Client: My target is the terminase small subunit from Mannheimia, possibly just one domain of it: MPRIRTETLTEKQEAFCIAYLECGNILKAYQSVNTGSMKPHSMRARASEMMNDYRVFNELKQLIRARKAKGERLPKFRKGSLMAEWLESNNLKNDP

My starting design is a 94-residue minibinder: GPLSDEQRRAYRRFLDEARQFNRLYDRLLESPDPERRAKVRRFGRSGRRRLRSEFSDLYDKIVRNPDDEYAYTRNLDRLKNAVRILLSMLQDLQ

The two are predicted to dock like this:
Amino acid sequence: MPRIRTETLTEKQEAFCIAYLECGNILKAYQSVNTGSMKPHSMRARASEMMNDYRVFNELKQLIRARKAKGERLPKFRKGSLMAEWLESNNLKNDP
Amino acid sequence: GPLSDEQRRAYRRFLDEARQFNRLYDRLLESPDPERRAKVRRFGRSGRRRLRSEFSDLYDKIVRNPDDEYAYTRNLDRLKNAVRILLSMLQDLQ
Repeated sequence: MPRIRTETLTEKQEAFCIAYLECGNILKAYQSVNTGSMKPHSMRARASEMMNDYRVFNELKQLIRARKAKGERLPKFRKGSLMAEWLESNNLKNDP
Repeated sequence: GPLSDEQRRAYRRFLDEARQFNRLYDRLLESPDPERRAKVRRFGRSGRRRLRSEFSDLYDKIVRNPDDEYAYTRNLDRLKNAVRILLSMLQDLQ
């Protein structure tokens, strides 16, 4: 019987979230969890699709709030990115 | 030619997300707190820029491939997901 589709993250999506929170770079994080051969423009497109999945974004928010609650620092995210804007709007940037 | 049922459903899903965003956006702009209103306006400007960029790209792909139901639906669902993420960020500003 095929597995019933769920609302939870895939293993690849989970690994992406961890990698993104380590390095702050969408493409680098996607490359670290993608072992297949792929043209560069396709890699960038797929990395963008990964980041624009609402399940992935919600997980990133949860992980960031947990890190901030523990007093942990976050990586530098690209200026103008979704993550950078969300952190700014919610006063979740690293302390000086 | 005319859109398939699947294409019409994808367009409807996008419109539903856009309506939810606009409704919340308008409500938050009615806040009596001027700092809240300013924050929401700044978010709205950046969100419109992101959607404008993705809308332009989606429109070009749809126009070039009007009979490709899969590409139409996939790209429209990508735009819907972008709006859903912006809605989630807007909800956090409440």

How does it sit?

Consultant: Every structure and binding effect here comes from computation, with nothing measured. The binder's third helix lays Ile85 and Met89 into a largely hydrophobic target patch formed by Tyr54, Phe57, Leu82 and Trp86. Along that helix, Arg74 and Arg78 pair with target Glu49, Arg84 rests against target Tyr54, and Ser88 and Asp92 engage target Lys61. From the second helix, Ser46 and Arg50 hold target Glu85, while Lys39 hydrogen-bonds to the backbone of target Ser89.

Client: Call the best design at any point the parent sequence. True or false: swapping its Ile85→Leu and Asp92→Gln changes binding very little.

Consultant: False; predicted binding deteriorates sharply, and the variant has no reliable placement. Leucine branches differently from isoleucine and may fit less well against target Tyr54 and Phe57. Glutamine lacks the charge for the salt bridge to target Lys61. Either swap could be responsible.

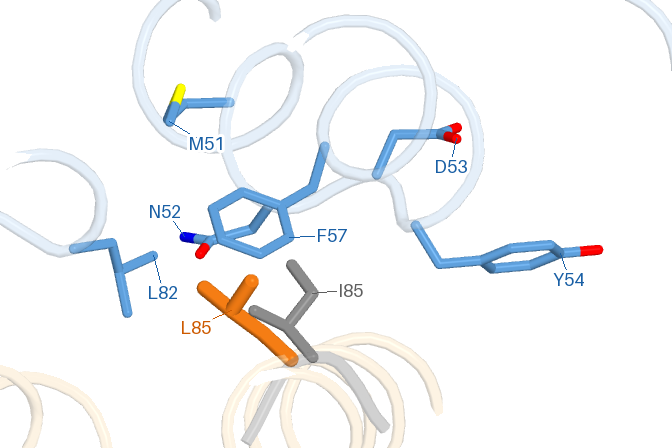
Ile85→Leu overlaid on the parent's pose near target Tyr54, Phe57 and Leu82, with the old side chain gray, the new one orange and target residues blue. Dashes in these pictures mark polar contacts in a single prediction; the discussion ignores those that don't recur across predictions.

Client: Do Phe43→Leu, Ser88→Thr and Asp92→Glu weaken the interaction?

Consultant: Yes, greatly, by prediction, leaving the docking uncertain. Binder Phe43 only grazes the target, whereas Ser88 and Asp92 both engage target Lys61. Their replacements keep the hydroxyl and the charge, so extra bulk or reach may be the trouble.

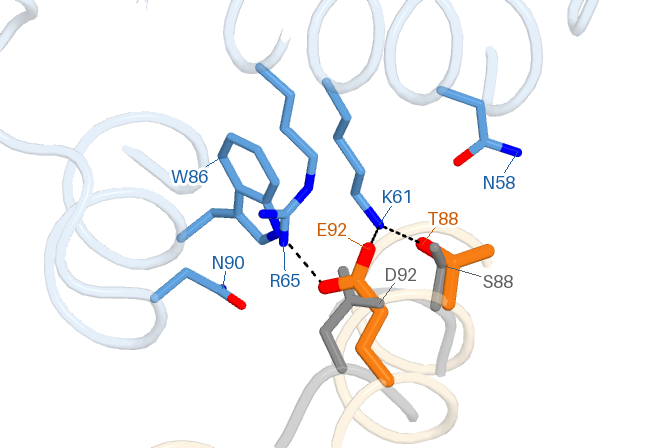
Asp92→Glu and Ser88→Thr with target Asn58, Lys61, Arg65 and Trp86.

Client: How do Gly1→His, Ser46→Arg, Ala71→Thr and Arg78→Leu look for binding?

Consultant: Very poor in the prediction, with no settled complex. Binder positions 1 and 71 have no lasting target contact. More plausibly, arginine crowds the spot where Ser46 hydrogen-bonds to target Glu85, or losing Arg78's bridge to target Glu49 contributes.

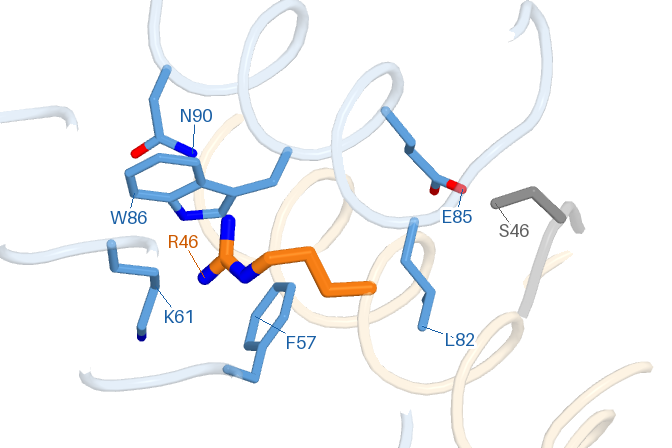
Ser46→Arg overlaid on the parent's pose near target Glu85 and Trp86.

Client: True or false: Arg50→Ala with Arg78→Met changes binding very little.

Consultant: False; modelled binding deteriorates. Alanine still touches target Leu82 but gives up the bridge to target Glu85 and the backbone bond to target Gly80. Methionine lies against target Glu49 without pairing charges, and binder Lys39 loses its hydrogen bond. New contacts from binder Phe55 and Ser88 apparently cannot compensate.

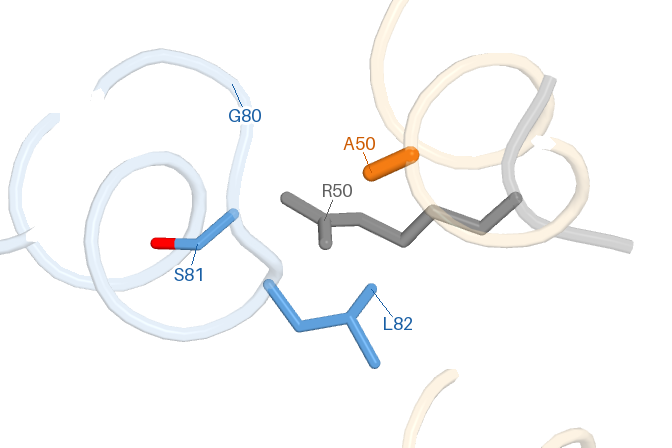
Arg50→Ala near target Gly80, Ser81 and Leu82, with the old binder overlaid on the new pose.

Client: Do Arg50→Gln, Arg78→Met, Met89→Phe and Asp92→Tyr weaken the interaction?

Consultant: Yes, severely in the model, which finds no dependable arrangement. The binder loses the charges facing target Glu85, Glu49 and Lys61, while a rigid ring replaces flexible methionine beside target Phe57 and Trp86. The blame cannot be divided.

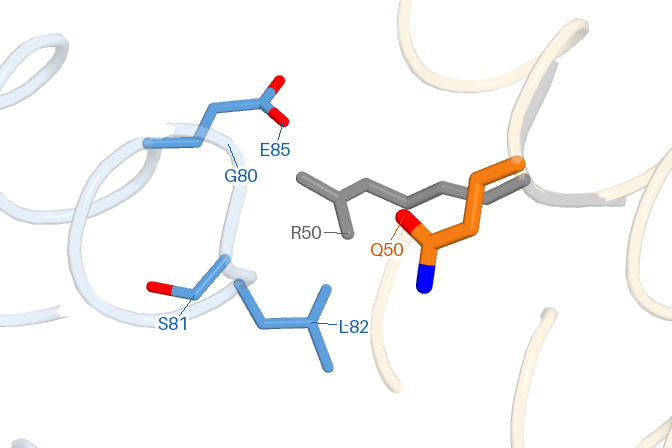
Arg50→Gln overlaid on the parent's pose near target Gly80, Leu82 and Glu85.

Client: How do Arg74→Phe and Met89→Gln look?

Consultant: Very poor; predicted binding falls steeply and the binder's position becomes unclear. Phenylalanine cannot form a salt bridge with target Glu49. Glutamine puts a polar amide against target Phe57 and Trp86, without a charge to pair with nearby target Glu85.

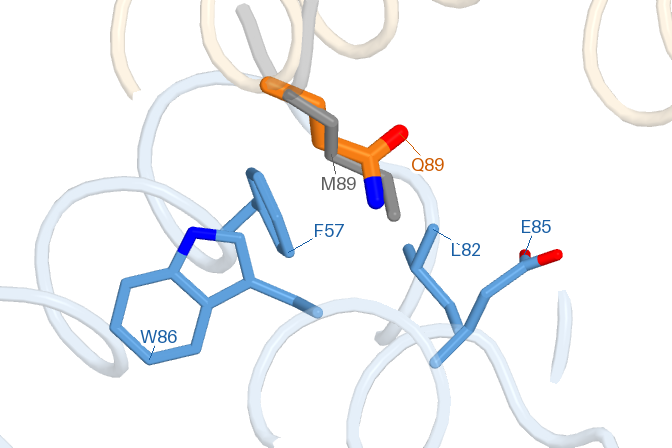
Met89→Gln with target Phe57, Leu82, Glu85 and Trp86.

Client: True or false: Phe43→Met, Arg74→Leu, Asn81→Glu and Ile85→Arg change binding very little.

Consultant: False; computed binding is much worse, with no trustworthy docking. Binder positions 43 and 81 only brush the target. The likelier costs are losing Arg74's bridge to target Glu49 and placing a long, charged side chain in Ile85's hydrophobic seat.

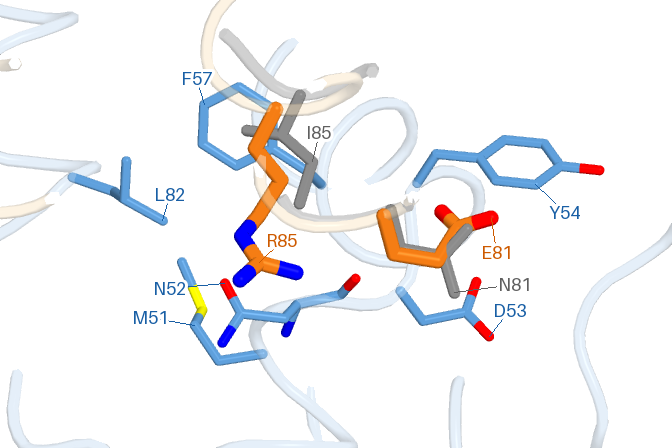
Ile85→Arg and Asn81→Glu overlaid on the parent's pose near target Asn52, Tyr54 and Phe57.

Client: Do Glu54→Phe and Met89→Arg weaken the interaction?

Consultant: No, the predicted interaction is essentially unaffected. Arginine keeps methionine's contact with target Phe57, trades Trp86 for Leu82, and forms a salt bridge with target Glu85. Binder position 54 loses its faint touch on target Asn52. Binder Asn81 gains a hydrogen bond while Ser46 and Arg50 lose contacts, so the changes may cancel. The parent sequence stays.

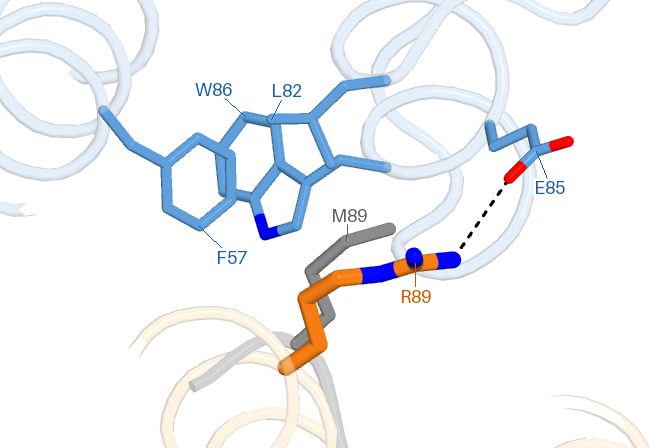
Met89→Arg with target Phe57, Leu82, Glu85 and Trp86.

Client: How do Ile85→Lys and Asp92→Glu look?

Consultant: Very poor; modelled binding deteriorates markedly. Lysine still lies against the hydrophobic patch and hydrogen-bonds to target Asn52's backbone. Glutamate keeps aspartate's partners and adds target Arg65. But the binder shifts, parting its Arg78 from target Glu49 and its Met89 from target Glu85. Extra polar contacts need not mean a better overall fit.

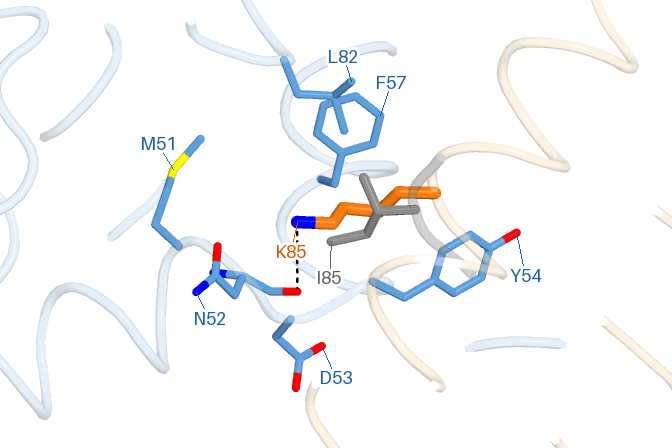
Ile85→Lys with target Asn52, Tyr54, Phe57 and Leu82.

Client: True or false: Glu54→Ser, Arg78→Met and Asp92→Asn change binding very little.

Consultant: False; the predicted loss is large, and no convincing complex emerges. Binder Glu54 is peripheral, but the other swaps remove the charges facing target Glu49 and Lys61. Asparagine nearly matches aspartate in shape, so any harm there probably concerns charge or hydrogen bonding.

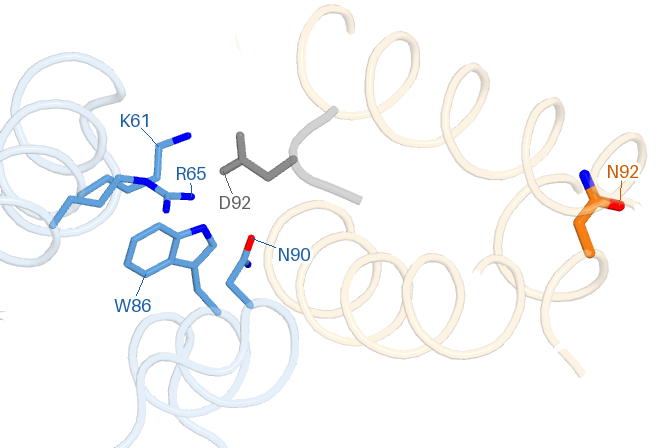
Asp92→Asn overlaid on the parent's pose near target Lys61, Arg65 and Trp86.

Client: Do Phe43→Leu, Glu54→Ser and Arg84→Glu weaken the interaction?

Consultant: Yes, the prediction is far weaker and the placement doubtful. Of these binder residues, only Arg84 makes substantial contact, against target Tyr54. A short, negative side chain may suit that aromatic ring poorly, though the trial does not isolate it.

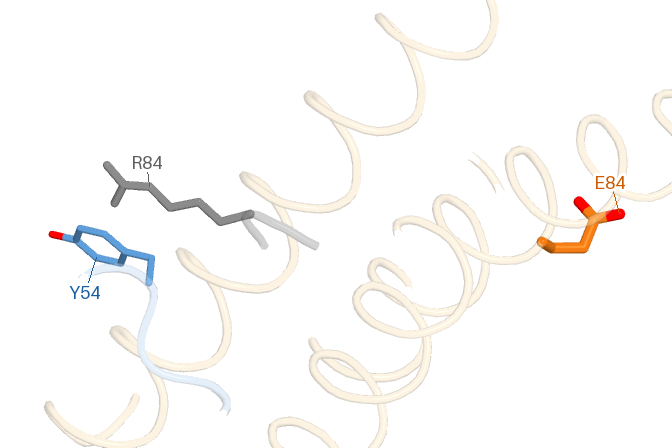
Arg84→Glu overlaid on the parent's pose beside target Tyr54.

Client: How do Ser46→Lys, Glu54→Met, Met89→Val and Asp92→Trp look?

Consultant: Very poor, as computed, with the docking unresolved. Valine may be too short to reach target Phe57 and Trp86, tryptophan cannot pair charges with target Lys61, and lysine may crowd serine's place beside target Glu85.

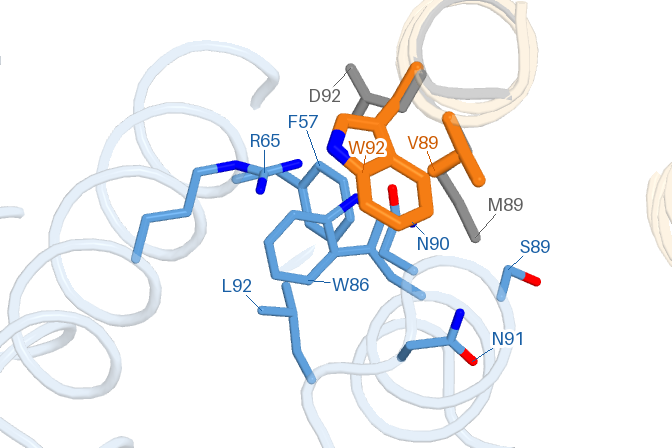
Met89→Val and Asp92→Trp overlaid on the parent's pose near target Phe57, Arg65 and Trp86.

Client: True or false: Arg13→Glu, Ser31→Asp and Arg84→Leu change binding very little.

Consultant: False; predicted binding improves, and this becomes the parent sequence. Leucine takes arginine's place against target Tyr54, plausibly a better hydrophobic match, while positions 13 and 31 make no lasting target contact. Binder Asn81 gains a hydrogen bond to target Tyr54's backbone, and Ser88 one to target Asn58. Binder Arg78 lets go of target Glu49, so that bridge seems dispensable here.

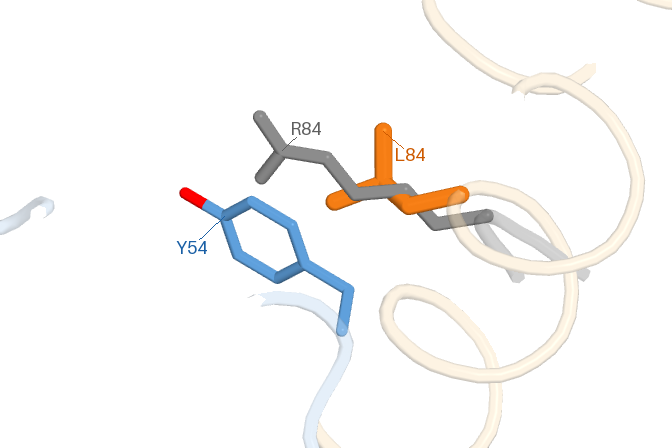
Arg84→Leu beside target Tyr54.

Client: Do Phe43→Leu and Lys80→Ile weaken the interaction?

Consultant: No, the modelled interaction tightens, and both swaps are carried forward. Where lysine had no stable contact, isoleucine nestles against target Arg5, and the binder's inherited Glu13 now forms a salt bridge with that arginine. Removing a positive charge may let it approach. Leu43 just skims target Glu85, as phenylalanine did, so it probably does not explain the earlier losses alone.

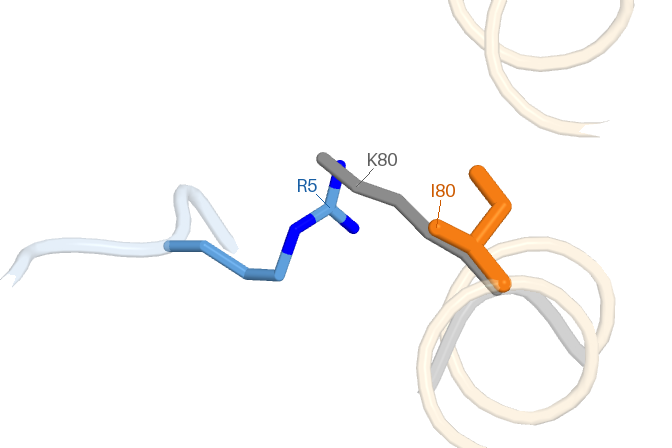
Lys80→Ile beside target Arg5.

Client: How do Tyr70→Glu, Ala71→Val, Asp77→Asn and Ala82→Leu look?

Consultant: Promising: predicted binding improves, giving a new parent sequence. The contacts do not explain why. Binder positions 70 and 71 stay off the interface, Asn77 gives up aspartate's bridge to target Arg5, and the binder's new Leu82 only brushes the target's Leu82.

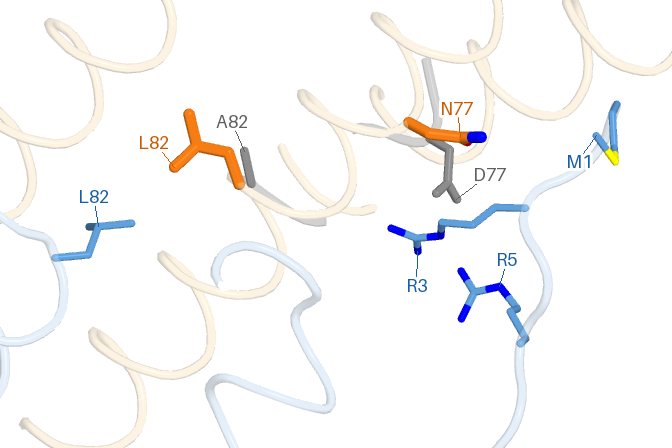
Asp77→Asn and Ala82→Leu with target Met1, Arg3, Arg5 and Leu82.

Client: True or false: Glu6→Tyr, Glu13→Ile, Arg74→Lys and Leu82→Met change binding very little.

Consultant: True, by prediction, so the parent sequence stays. Lysine preserves the bridge to target Glu49, while isoleucine drops the one to target Arg5. Binder Tyr6 and Met82 make only glancing contacts. Target Leu82 exchanges binder Met89 for Ile85, and binder Ser88 loses its bond to target Asn58.

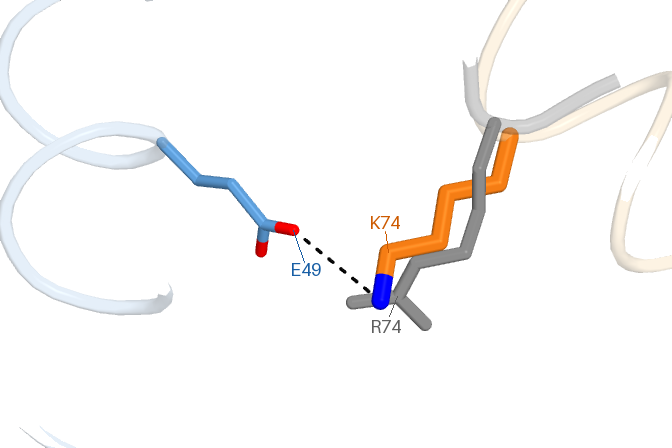
Arg74→Lys beside target Glu49.

Client: Do Lys39→Gln, Asn77→Arg, Leu84→Met and Asp92→Asn weaken the interaction?

Consultant: Yes, heavily in the prediction, and no reliable complex remains. The swaps alter the side chains holding target Ser89 and Tyr54, and again remove the charge facing target Lys61. Binder Arg77 might also repel target Arg5.

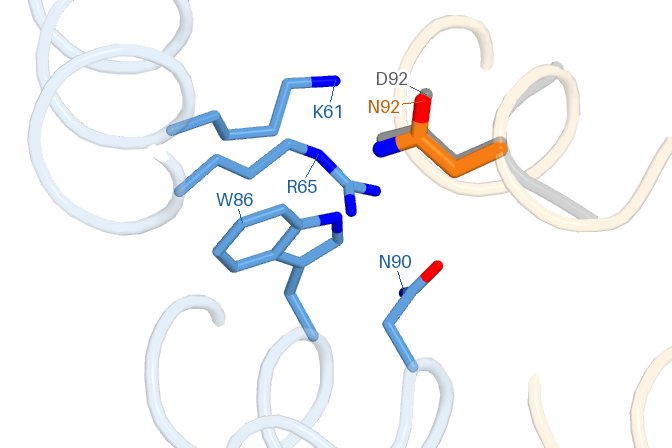
Asp92→Asn overlaid on the parent's pose near target Lys61, Arg65 and Trp86.

Client: Which design is best overall?

Consultant: The parent sequence carrying Arg13→Glu, Ser31→Asp, Phe43→Leu, Tyr70→Glu, Ala71→Val, Asp77→Asn, Lys80→Ile, Ala82→Leu and Arg84→Leu. It has a confidently modelled interface and far better predicted binding than the start: GPLSDEQRRAYREFLDEARQFNRLYDRLLEDPDPERRAKVRRLGRSGRRRLRSEFSDLYDKIVRNPDDEEVYTRNLNRLINLVLILLSMLQDLQ

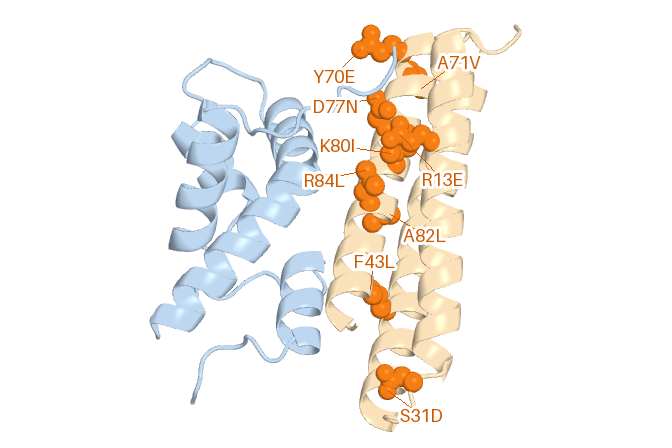
The final complex, with the target pale blue, the binder pale orange and side chains that differ from the start as orange spheres.

Client: What does this target want from a binder?

Consultant: The predictions favor a hydrophobic center on the third helix: Leu84 against target Tyr54, Ile85 against target Tyr54 and Phe57, and a long, flexible side chain at 89. Methionine serves there, and arginine is tolerated in one combination.

Around that center, they favor binder Asp92 and small Ser88 facing target Lys61, Ser46 and Arg50 facing target Glu85, and arginine or lysine at 74 facing target Glu49. Binder Lys39 and Asn81 supply hydrogen bonds to the target's backbone. Reaching target Arg5 with binder Glu13 and Ile80 accompanies a gain, although the Glu13 bridge appears optional.

They disfavor replacing binder Ile85 or Asp92, even conservatively, as well as bulk at 46, lost charge at 50 or 74, and an acid at 84. Every trial combines swaps, so these preferences remain inferences.